Reading a minibinder interface on high-potential iron-sulfur protein

The surface in question belongs to a high-potential iron-sulfur protein from Pseudomonadota. It combines helical stretches in the first half of the chain with several loops, and the binder meant to cover it is a helical minibinder of 94 residues. All structures here are computed, and every effect on binding is a judgement drawn from how a model rates the interface, with nothing measured.

Target sequence: MPLTRRHFMILVTSVASTTVLPNGAQAAAPVLSENDPTALALGYKADASKVDKAKFSRYQSGQTCANCQLYQGAAGSEMGPCSTYGGKLVFAKGWCNAYVKKT

Starting binder sequence: SQEKQQLQKIIPNLIPIIALMDDPGSQELLQIVLKVKKEGKKKSPREVAKKLLKIVKKLKKHVKKKNGKTSKEEKEELEEELDKHEEQLQKILR

Modelled complex:
């Protein structure tokens, strides 16, 4: 089913609403579900090896949240906040189509 | 400021829109948006708004040109959302 105008607006608004998460409150930050509407649209997988490479052809081996500019988790952490999902926690070994190599 | 708060809301909303387009031009725009986000902490709201407006206009052009994987309804929804952001940025600049 294609995205409707209302469904898409909810998706974008939800991302904006979560950008104001409390600092340091890891227990308050939800873990991003692979079934989250934004996660589904961007092909997020908690394990990058499970990415649908046929649909998301930009994926290249070695690309993970751990080396993504949008990942805000500490170096070596198992998971951390991601700006794409309004600070929801993503797995460091995951990937999504918003991937940008960290500089 | 109230203008900085508005800009802080616009920037994260652009990221998933750009990523949904899934083409080489959209990846360049994503890098530019992230640079604006990083530099915007040190710049005036008007200067940031000028840069974001250029990005939004380029993004609208990319959405109109993209014919592959994006449906007509999805393009219209993306264009409508981008028009809302463009209007918000123009108000800051006026």
């Amino acid at each position: 089913m294609p995205l409707t105008r209302r469904h898409f607006m909810i998706l974008v608004t939800s991302v904006a609403s979560t950008t104001v998460l409390p600092n340091g409150a890891q227990a308050a930050a939800p873990v991003l579900s692979e079934n989250d509407p934004t996660a589904l649209a961007l092909g997020y997988k908690a394990d990058a090896s499970k990415v649908d490479k046929a649909k998301f052809s930009r994926y290249q081996s070695g690309q993970t949240c751990a080396n993504c500019q949008l990942y805000q988790g500490a170096a070596g952490s198992e998971m951390g906040p991601c700006s794409t999902y309004g600070g929801k926690l993503v797995f460091a070994k995951g990937w999504c189509n918003a991937y940008v190599k960290k500089t | 400021s109230q203008e900085k708060q508005q800009l802080q809301k616009i920037i994260p909303n652009l990221i998933p829109i750009i990523a949904l387009m899934d083409d080489p031009g959209s990846q360049e725009l994503l890098q530019i948006v992230l640079k604006v986000k990083k530099e915007g902490k040190k710049k005036s709201p008007r200067e940031v708004a000028k840069k974001l407006l250029k990005i939004v206009k380029k993004l609208k052009k990319h959405v109109k040109k993209k014919n592959g994987k994006t449906s007509k309804e999805e393009k219209e929804e993306l264009e409508e959302e981008l028009d809302k952001h463009e209007e918000q940025l123009q108000k800051i600049l006026r």

Each mutant is made from the template, meaning the best design so far, and is compared with it. Replacements are always in the binder. The first template is the starting design, which the model cannot place reliably on the target.

What do K9->M and N13->W, both in helix 1, do to predicted affinity?

Result: It stays about the same. Despite the added hydrophobic surface, the binder still has no dependable position, so no contacts can be assigned. Neither replacement is kept.

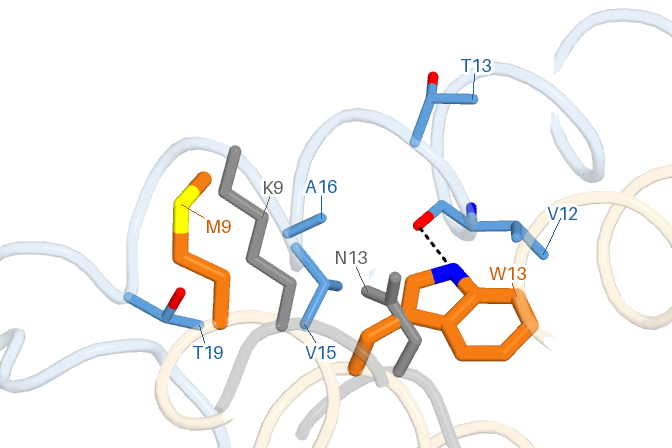
N13->W and K9->M near target V12, V15 and A16, with old side chains in gray, new ones in orange and target residues in blue. The close-ups each come from a single predicted structure, whose polar contacts are dashed; a bond that most other predictions lack is treated as absent in the text.

How does a mutant with K9->Y in helix 1, Q27->R in helix 2, and E76->D and E77->Q in helix 4 compare?

Result: It scores level with the template. Its placement is just as uncertain, and the starting design stays.

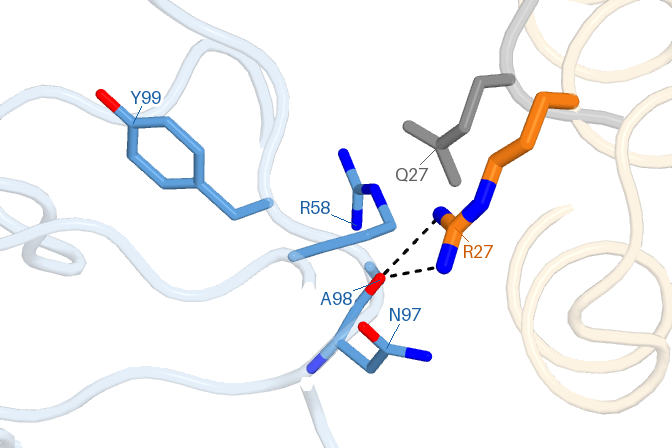
Q27->R with target R58, N97, A98 and Y99.

What follows from I32->E in helix 2, K51->D in helix 3, and E77->A and L78->M in helix 4?

Result: There is no clear predicted change. Shifting charges across these helices leaves the binding mode unresolved, and the set is dropped.

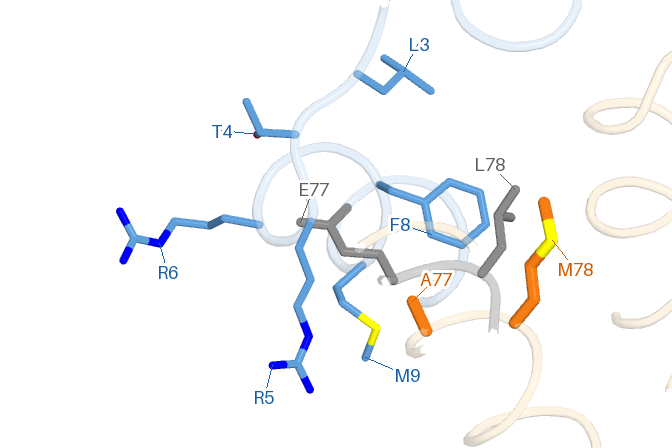
E77->A and L78->M near target R5, R6, F8 and M9.

What is the effect of L34->F alone, in helix 2?

Result: Predicted affinity is lower. The ring may be too bulky here, but neither design docks convincingly, so contacts cannot confirm that. L34 stays.

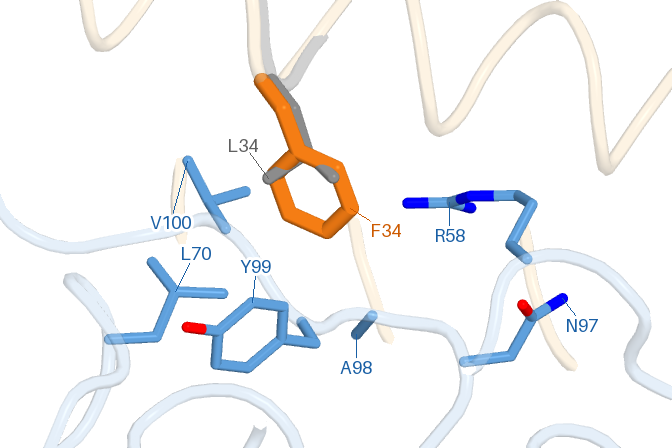
L34->F near target L70, A98 and V100, with the old binder laid onto the new pose.

How does the binder fare with P16->I and L20->Y in helix 1?

Result: The modelled interaction gets stronger, and a credible pose appears. I16 rests against target V15 and T38, and Y20 against target A41. Proline lacks the backbone NH that a helix uses for hydrogen bonding, so isoleucine may steady the helix while adding nonpolar contact. The replacements share the credit, and both enter the template.

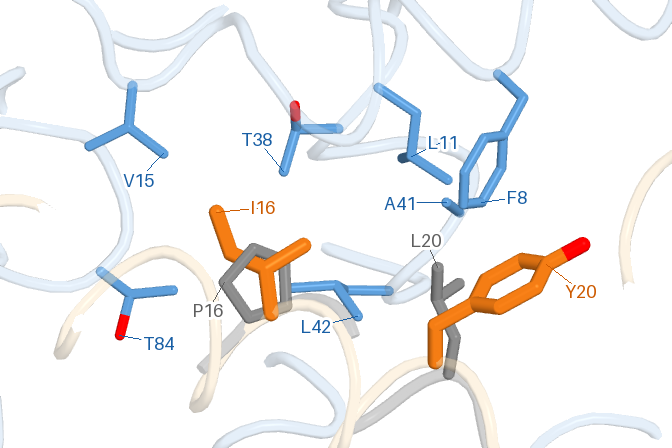
P16->I and L20->Y among target F8, V15, T38, A41 and L42.

What happens with Q8->R and N13->Q, also in helix 1?

Result: This is a predicted gain, and both are kept. Position 8 makes no lasting contact in either form, and Q13 gives up the faint contact N13 has with target V12 and V15. Elsewhere, binder L34 now meets target Q69. The contacts at the replaced positions do not explain the gain.

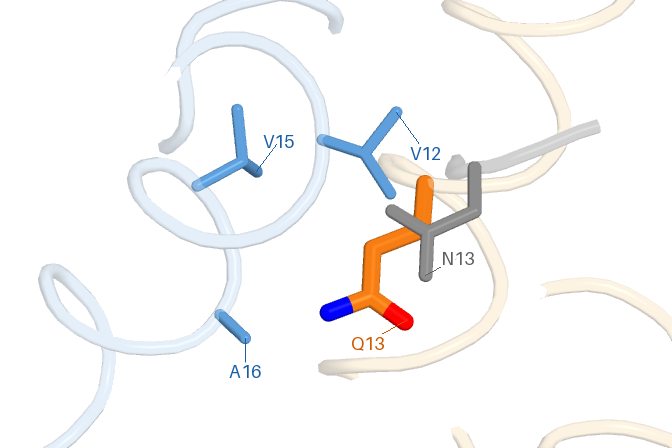
N13->Q with target V12, V15 and A16.

What comes of D22->E, in the loop after helix 1, together with L30->Y in helix 2?

Result: The mutant scores far below the template and is discarded. In the template, D22 forms a salt bridge with target R58 and a hydrogen bond to target N97, while L30 lies against target A98 and V100. The mutant no longer has a reliable pose. Glutamate keeps the charge but reaches farther, and tyrosine is larger and more polar than leucine, so either could spoil a close fit.

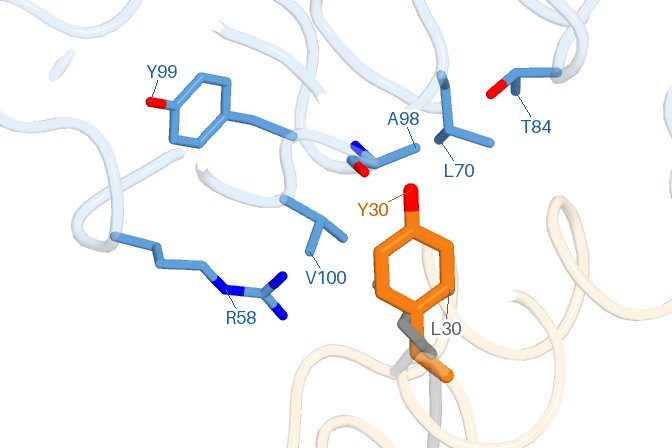
L30->Y near target R58, A98 and V100, with the mutant laid onto the earlier design's pose.

How does the combination of K9->Q and P12->R in helix 1, K37->D in helix 2 and E81->T in helix 4 score?

Result: Predicted affinity is higher, and all four carry forward. P12 only grazes target S83 and T84, whereas R12 lies against T84 and G86. Q9 comes lightly into contact with target V15, A16 and T18, and T81 gains contact with target V12. D37 loses the lysine's marginal contact with target Q72 and S83. Removing another helical proline and extending the contact surface plausibly help, though no replacement is isolated.

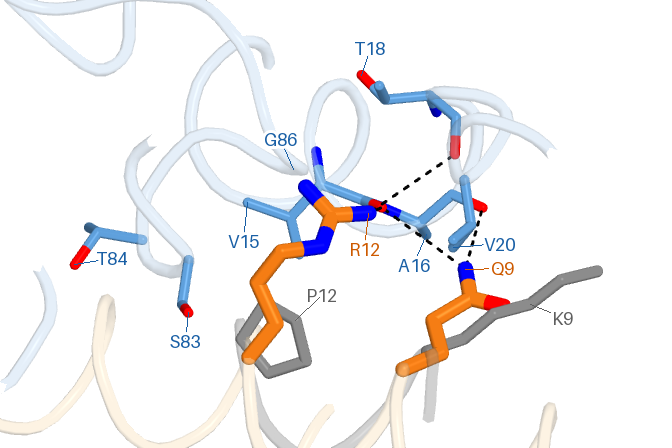
P12->R and K9->Q with target V15, A16, T18, S83, T84 and G86.

What does L34->A, in helix 2, do on its own?

Result: It is expected to enhance affinity and joins the template. Alanine touches the same target residues as leucine: Q69, L70 and V100. Meanwhile binder I15 gains contact with target T84, and binder D37 a hydrogen bond to target S83. A small side chain probably lets the helices settle closer, which also fits the earlier predicted loss with phenylalanine.

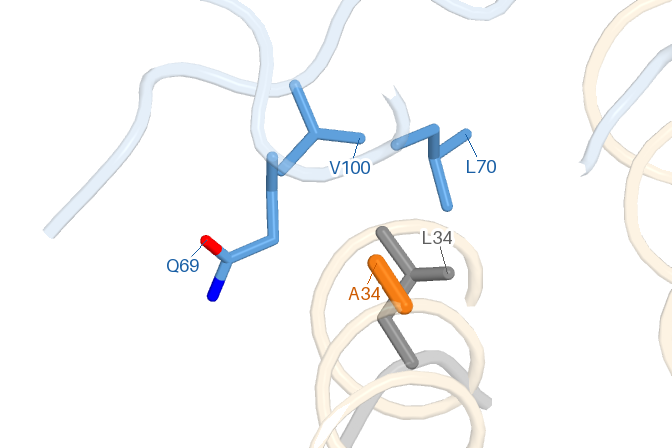
L34->A with target Q69, L70 and V100.

Where do D22->I in the loop and D37->T in helix 2 leave the design?

Result: The modelled interaction gets weaker, so both aspartates stay. I22 still leans on target R58 but has neither the salt bridge nor the hydrogen bond to target N97. T37 trades the hydrogen bond to target S83 for slight contact with it and L70. Binder Q27 also loses its hydrogen bond to R58. Binder R12 gains contact with target G86, apparently too little to offset these polar losses.

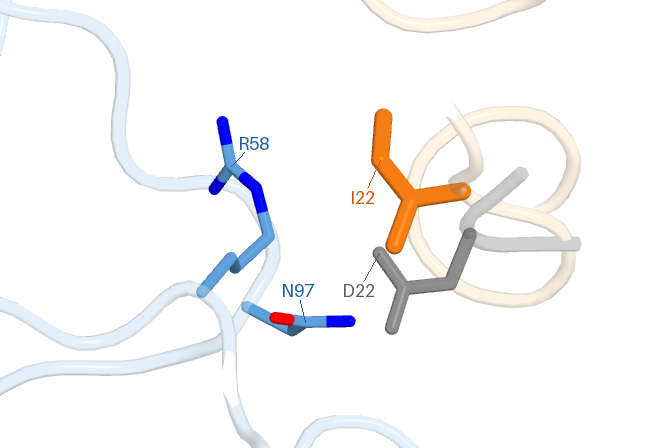
D22->I with target R58 and N97.

What is predicted for I15->F in helix 1, Q27->R in helix 2, K69->L in a loop and E74->P in helix 4?

Result: A predicted loss, leaving the template unchanged. I15 contacts target L70 and T84, but F15 keeps only L70. Q27's hydrogen bond to target R58 gives way to an arginine that reaches the target N97 backbone but brings positive charge close to R58. Positions 69 and 74 stay off the target. Binder E77 gains a salt bridge to target R5, while binder R12, A34 and D37 lose their links to target T84, L70 and S83, respectively. Crowding, repulsion and a helical proline could each contribute.

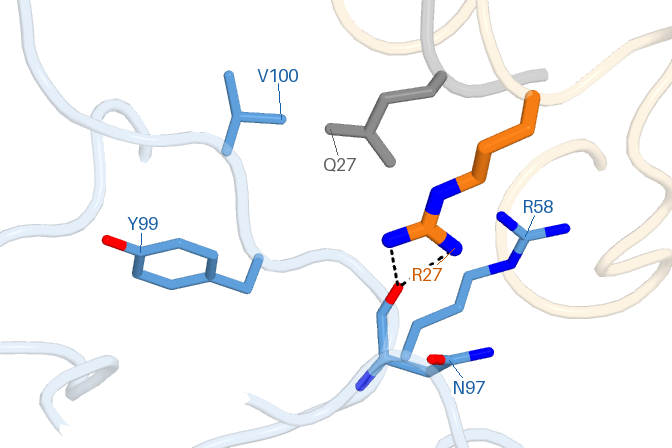
Q27->R with target R58, N97, Y99 and V100.

How do L30->F in helix 2 and E74->V in helix 4 affect the modelled interaction?

Result: It becomes much weaker, and the pair is rejected. F30 keeps leucine's contacts with target A98 and V100 and adds R58. V74 reaches target R5, where the glutamate has no steady partner. However, binder A19 comes away from target L42. As with tyrosine, a ring at position 30 may wedge the surfaces apart, although neither is tested alone.

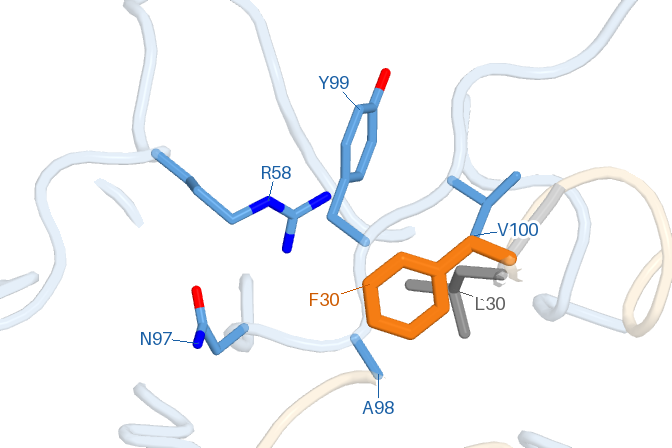
L30->F with target R58, N97, A98 and V100.

What about K61->R in helix 3, K69->L in a loop and E77->A in helix 4?

Result: Predicted affinity hardly moves, and none is kept. Positions 61 and 69 have no steady target contact before or after. A77 sits against target F8, where E77 only brushes M9, but the new contact brings no evident benefit.

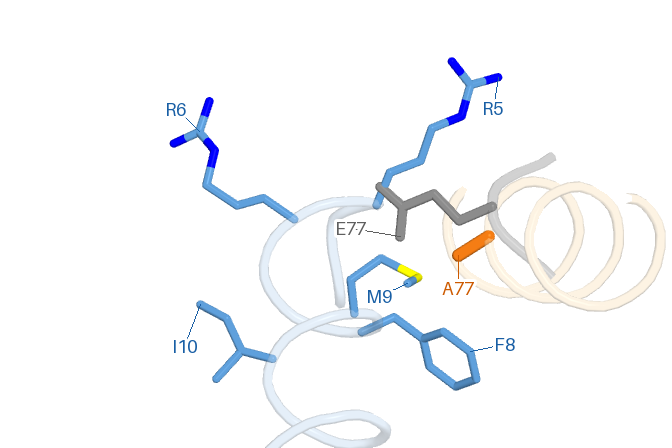
E77->A with target R5, R6, F8 and M9.

What does pairing R12->F in helix 1 with D22->A in the loop produce?

Result: A large predicted loss, so the template stands. R12's contacts with target A16 and T84 give way to F12's with T18, S83 and G86, and binder Q13 gains contact with target V15. A22 only skims target R58 and N97, with no salt bridge or hydrogen bond. Losing that polar anchor is a likely cause, though the phenylalanine may share the blame.

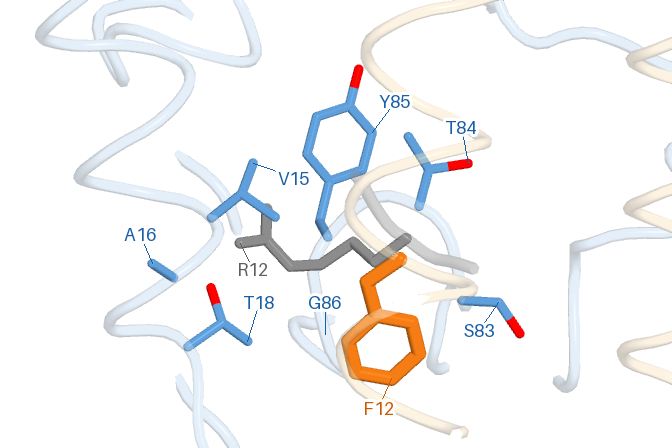
R12->F with target A16, T18, S83, T84 and G86.

How does a mutant with Q13->E in helix 1 and the loop replacements D22->S and K69->R compare?

Result: It scores about even with the template and is not adopted. E13 rests on target V12, whereas Q13 just reaches S14 and V15, and position 69 remains uninvolved. S22 loses the salt bridge to target R58 but keeps the hydrogen bond to target N97, while binder S26 gains one to R58. This suggests that the salt bridge is dispensable when hydrogen bonds still engage both residues.

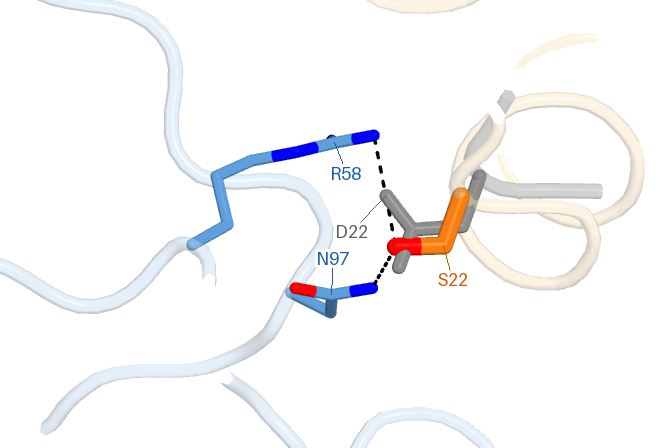
D22->S with target R58 and N97.

What is the effect of T70->I in a loop with E77->A in helix 4?

Result: The modelled interaction is essentially unchanged, and so is the template. Position 70 finds no steady partner either way. A77 again swaps a light touch on target M9 for contact with F8, and again no gain follows.

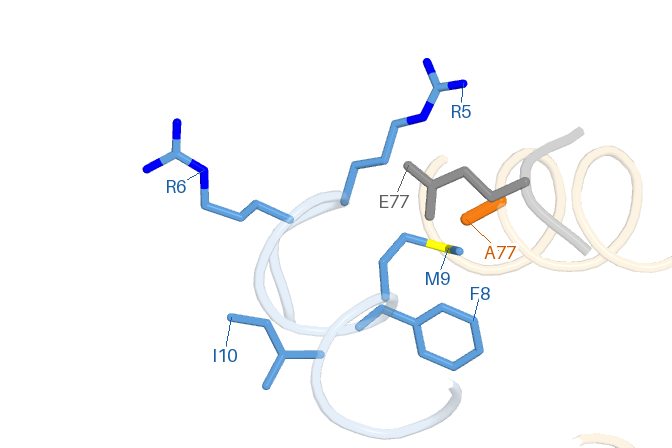
E77->A beside target R6, F8 and M9.

What happens with Y20->V in helix 1 and Q31->M in helix 2?

Result: Predicted affinity is similar, and neither is carried forward. Y20 lies on target F8 and A41, while the smaller valine meets L42 instead. Position 31 contacts target V100 as either glutamine or methionine. Both sites appear to tolerate some variety.

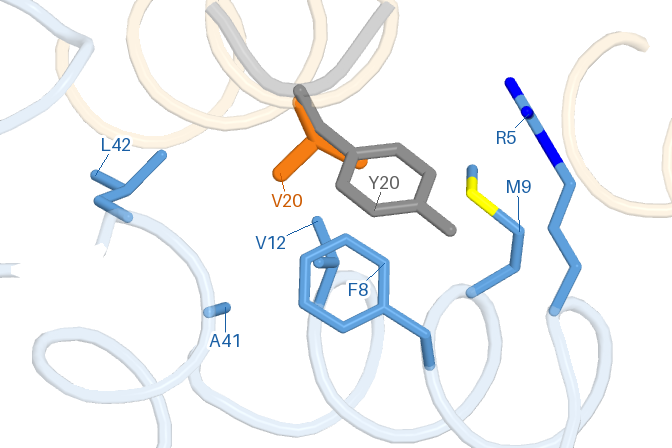
Y20->V with target F8, A41 and L42.

How do Q31->E in helix 2, with L78->M and H85->N in helix 4, score?

Result: The mutant scores above the template and replaces it. E31 keeps the contact with target V100, and position 85 stays clear of the target. M78 reaches target F8, where L78 has no steady contact, and binder R12 gains contact with target G86. Flexible methionine against an aromatic ring is a plausible contributor, but it is not isolated, and the earlier mutant containing it, which lacks a reliable pose, shows no gain.

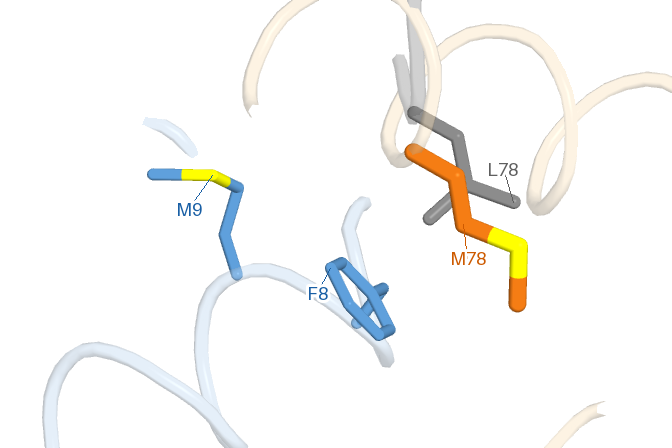
L78->M with target F8 and M9.

This mutant is the best design overall. It scores far above the starting design, and its interface is predicted with confidence.

Final binder sequence: SQEKQQLRQIIRQLIIIIAYMDDPGSQELLEIVAKVDKEGKKKSPREVAKKLLKIVKKLKKHVKKKNGKTSKEEKEEMEETLDKNEEQLQKILR

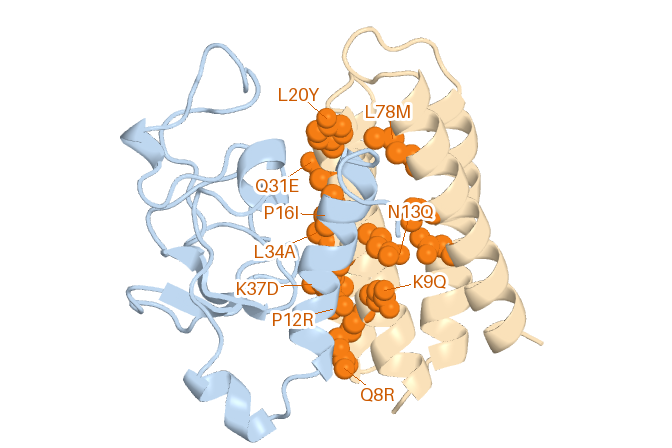
The whole final complex, with the target in pale blue, the binder in pale orange and side chains that differ from the start as orange spheres.

So what does this target want from a binder? The predictions favor a proline-free, largely nonpolar face on the contacting part of helix 1. Binder I15 covers target L70 and T84, I16 covers L11 and T38, I17 meets F8, and Y20 meets A41, although valine seems tolerable at position 20. Binder A19 fits against target L42 and A98, with a backbone hydrogen bond to N97, and the long side chain of binder R12 lies along target S83 and G86. From helix 4, binder M78 and E77 contact target F8, and E77 also hydrogen bonds to the backbone of F8 and M9.

On helix 2, the predictions favor modest bulk: leucine at position 30 against target A98 and V100, and alanine at 34 against Q69, L70 and V100. Position 34 gives the clearest evidence, being the only one replaced alone. The favored polar partners are a short hydrogen-bonding residue such as aspartate at 22 for target N97 and R58, glutamine at 27 for R58, and aspartate at 37 for S83.

The predictions argue against aromatic rings at binder positions 30 and 34 and against nonpolar side chains at 22. More tentatively, they disfavor glutamate at 22, phenylalanine at 12 or 15, and positive charge beside target R58. Except at position 34, these warnings come from combined replacements and remain inferences.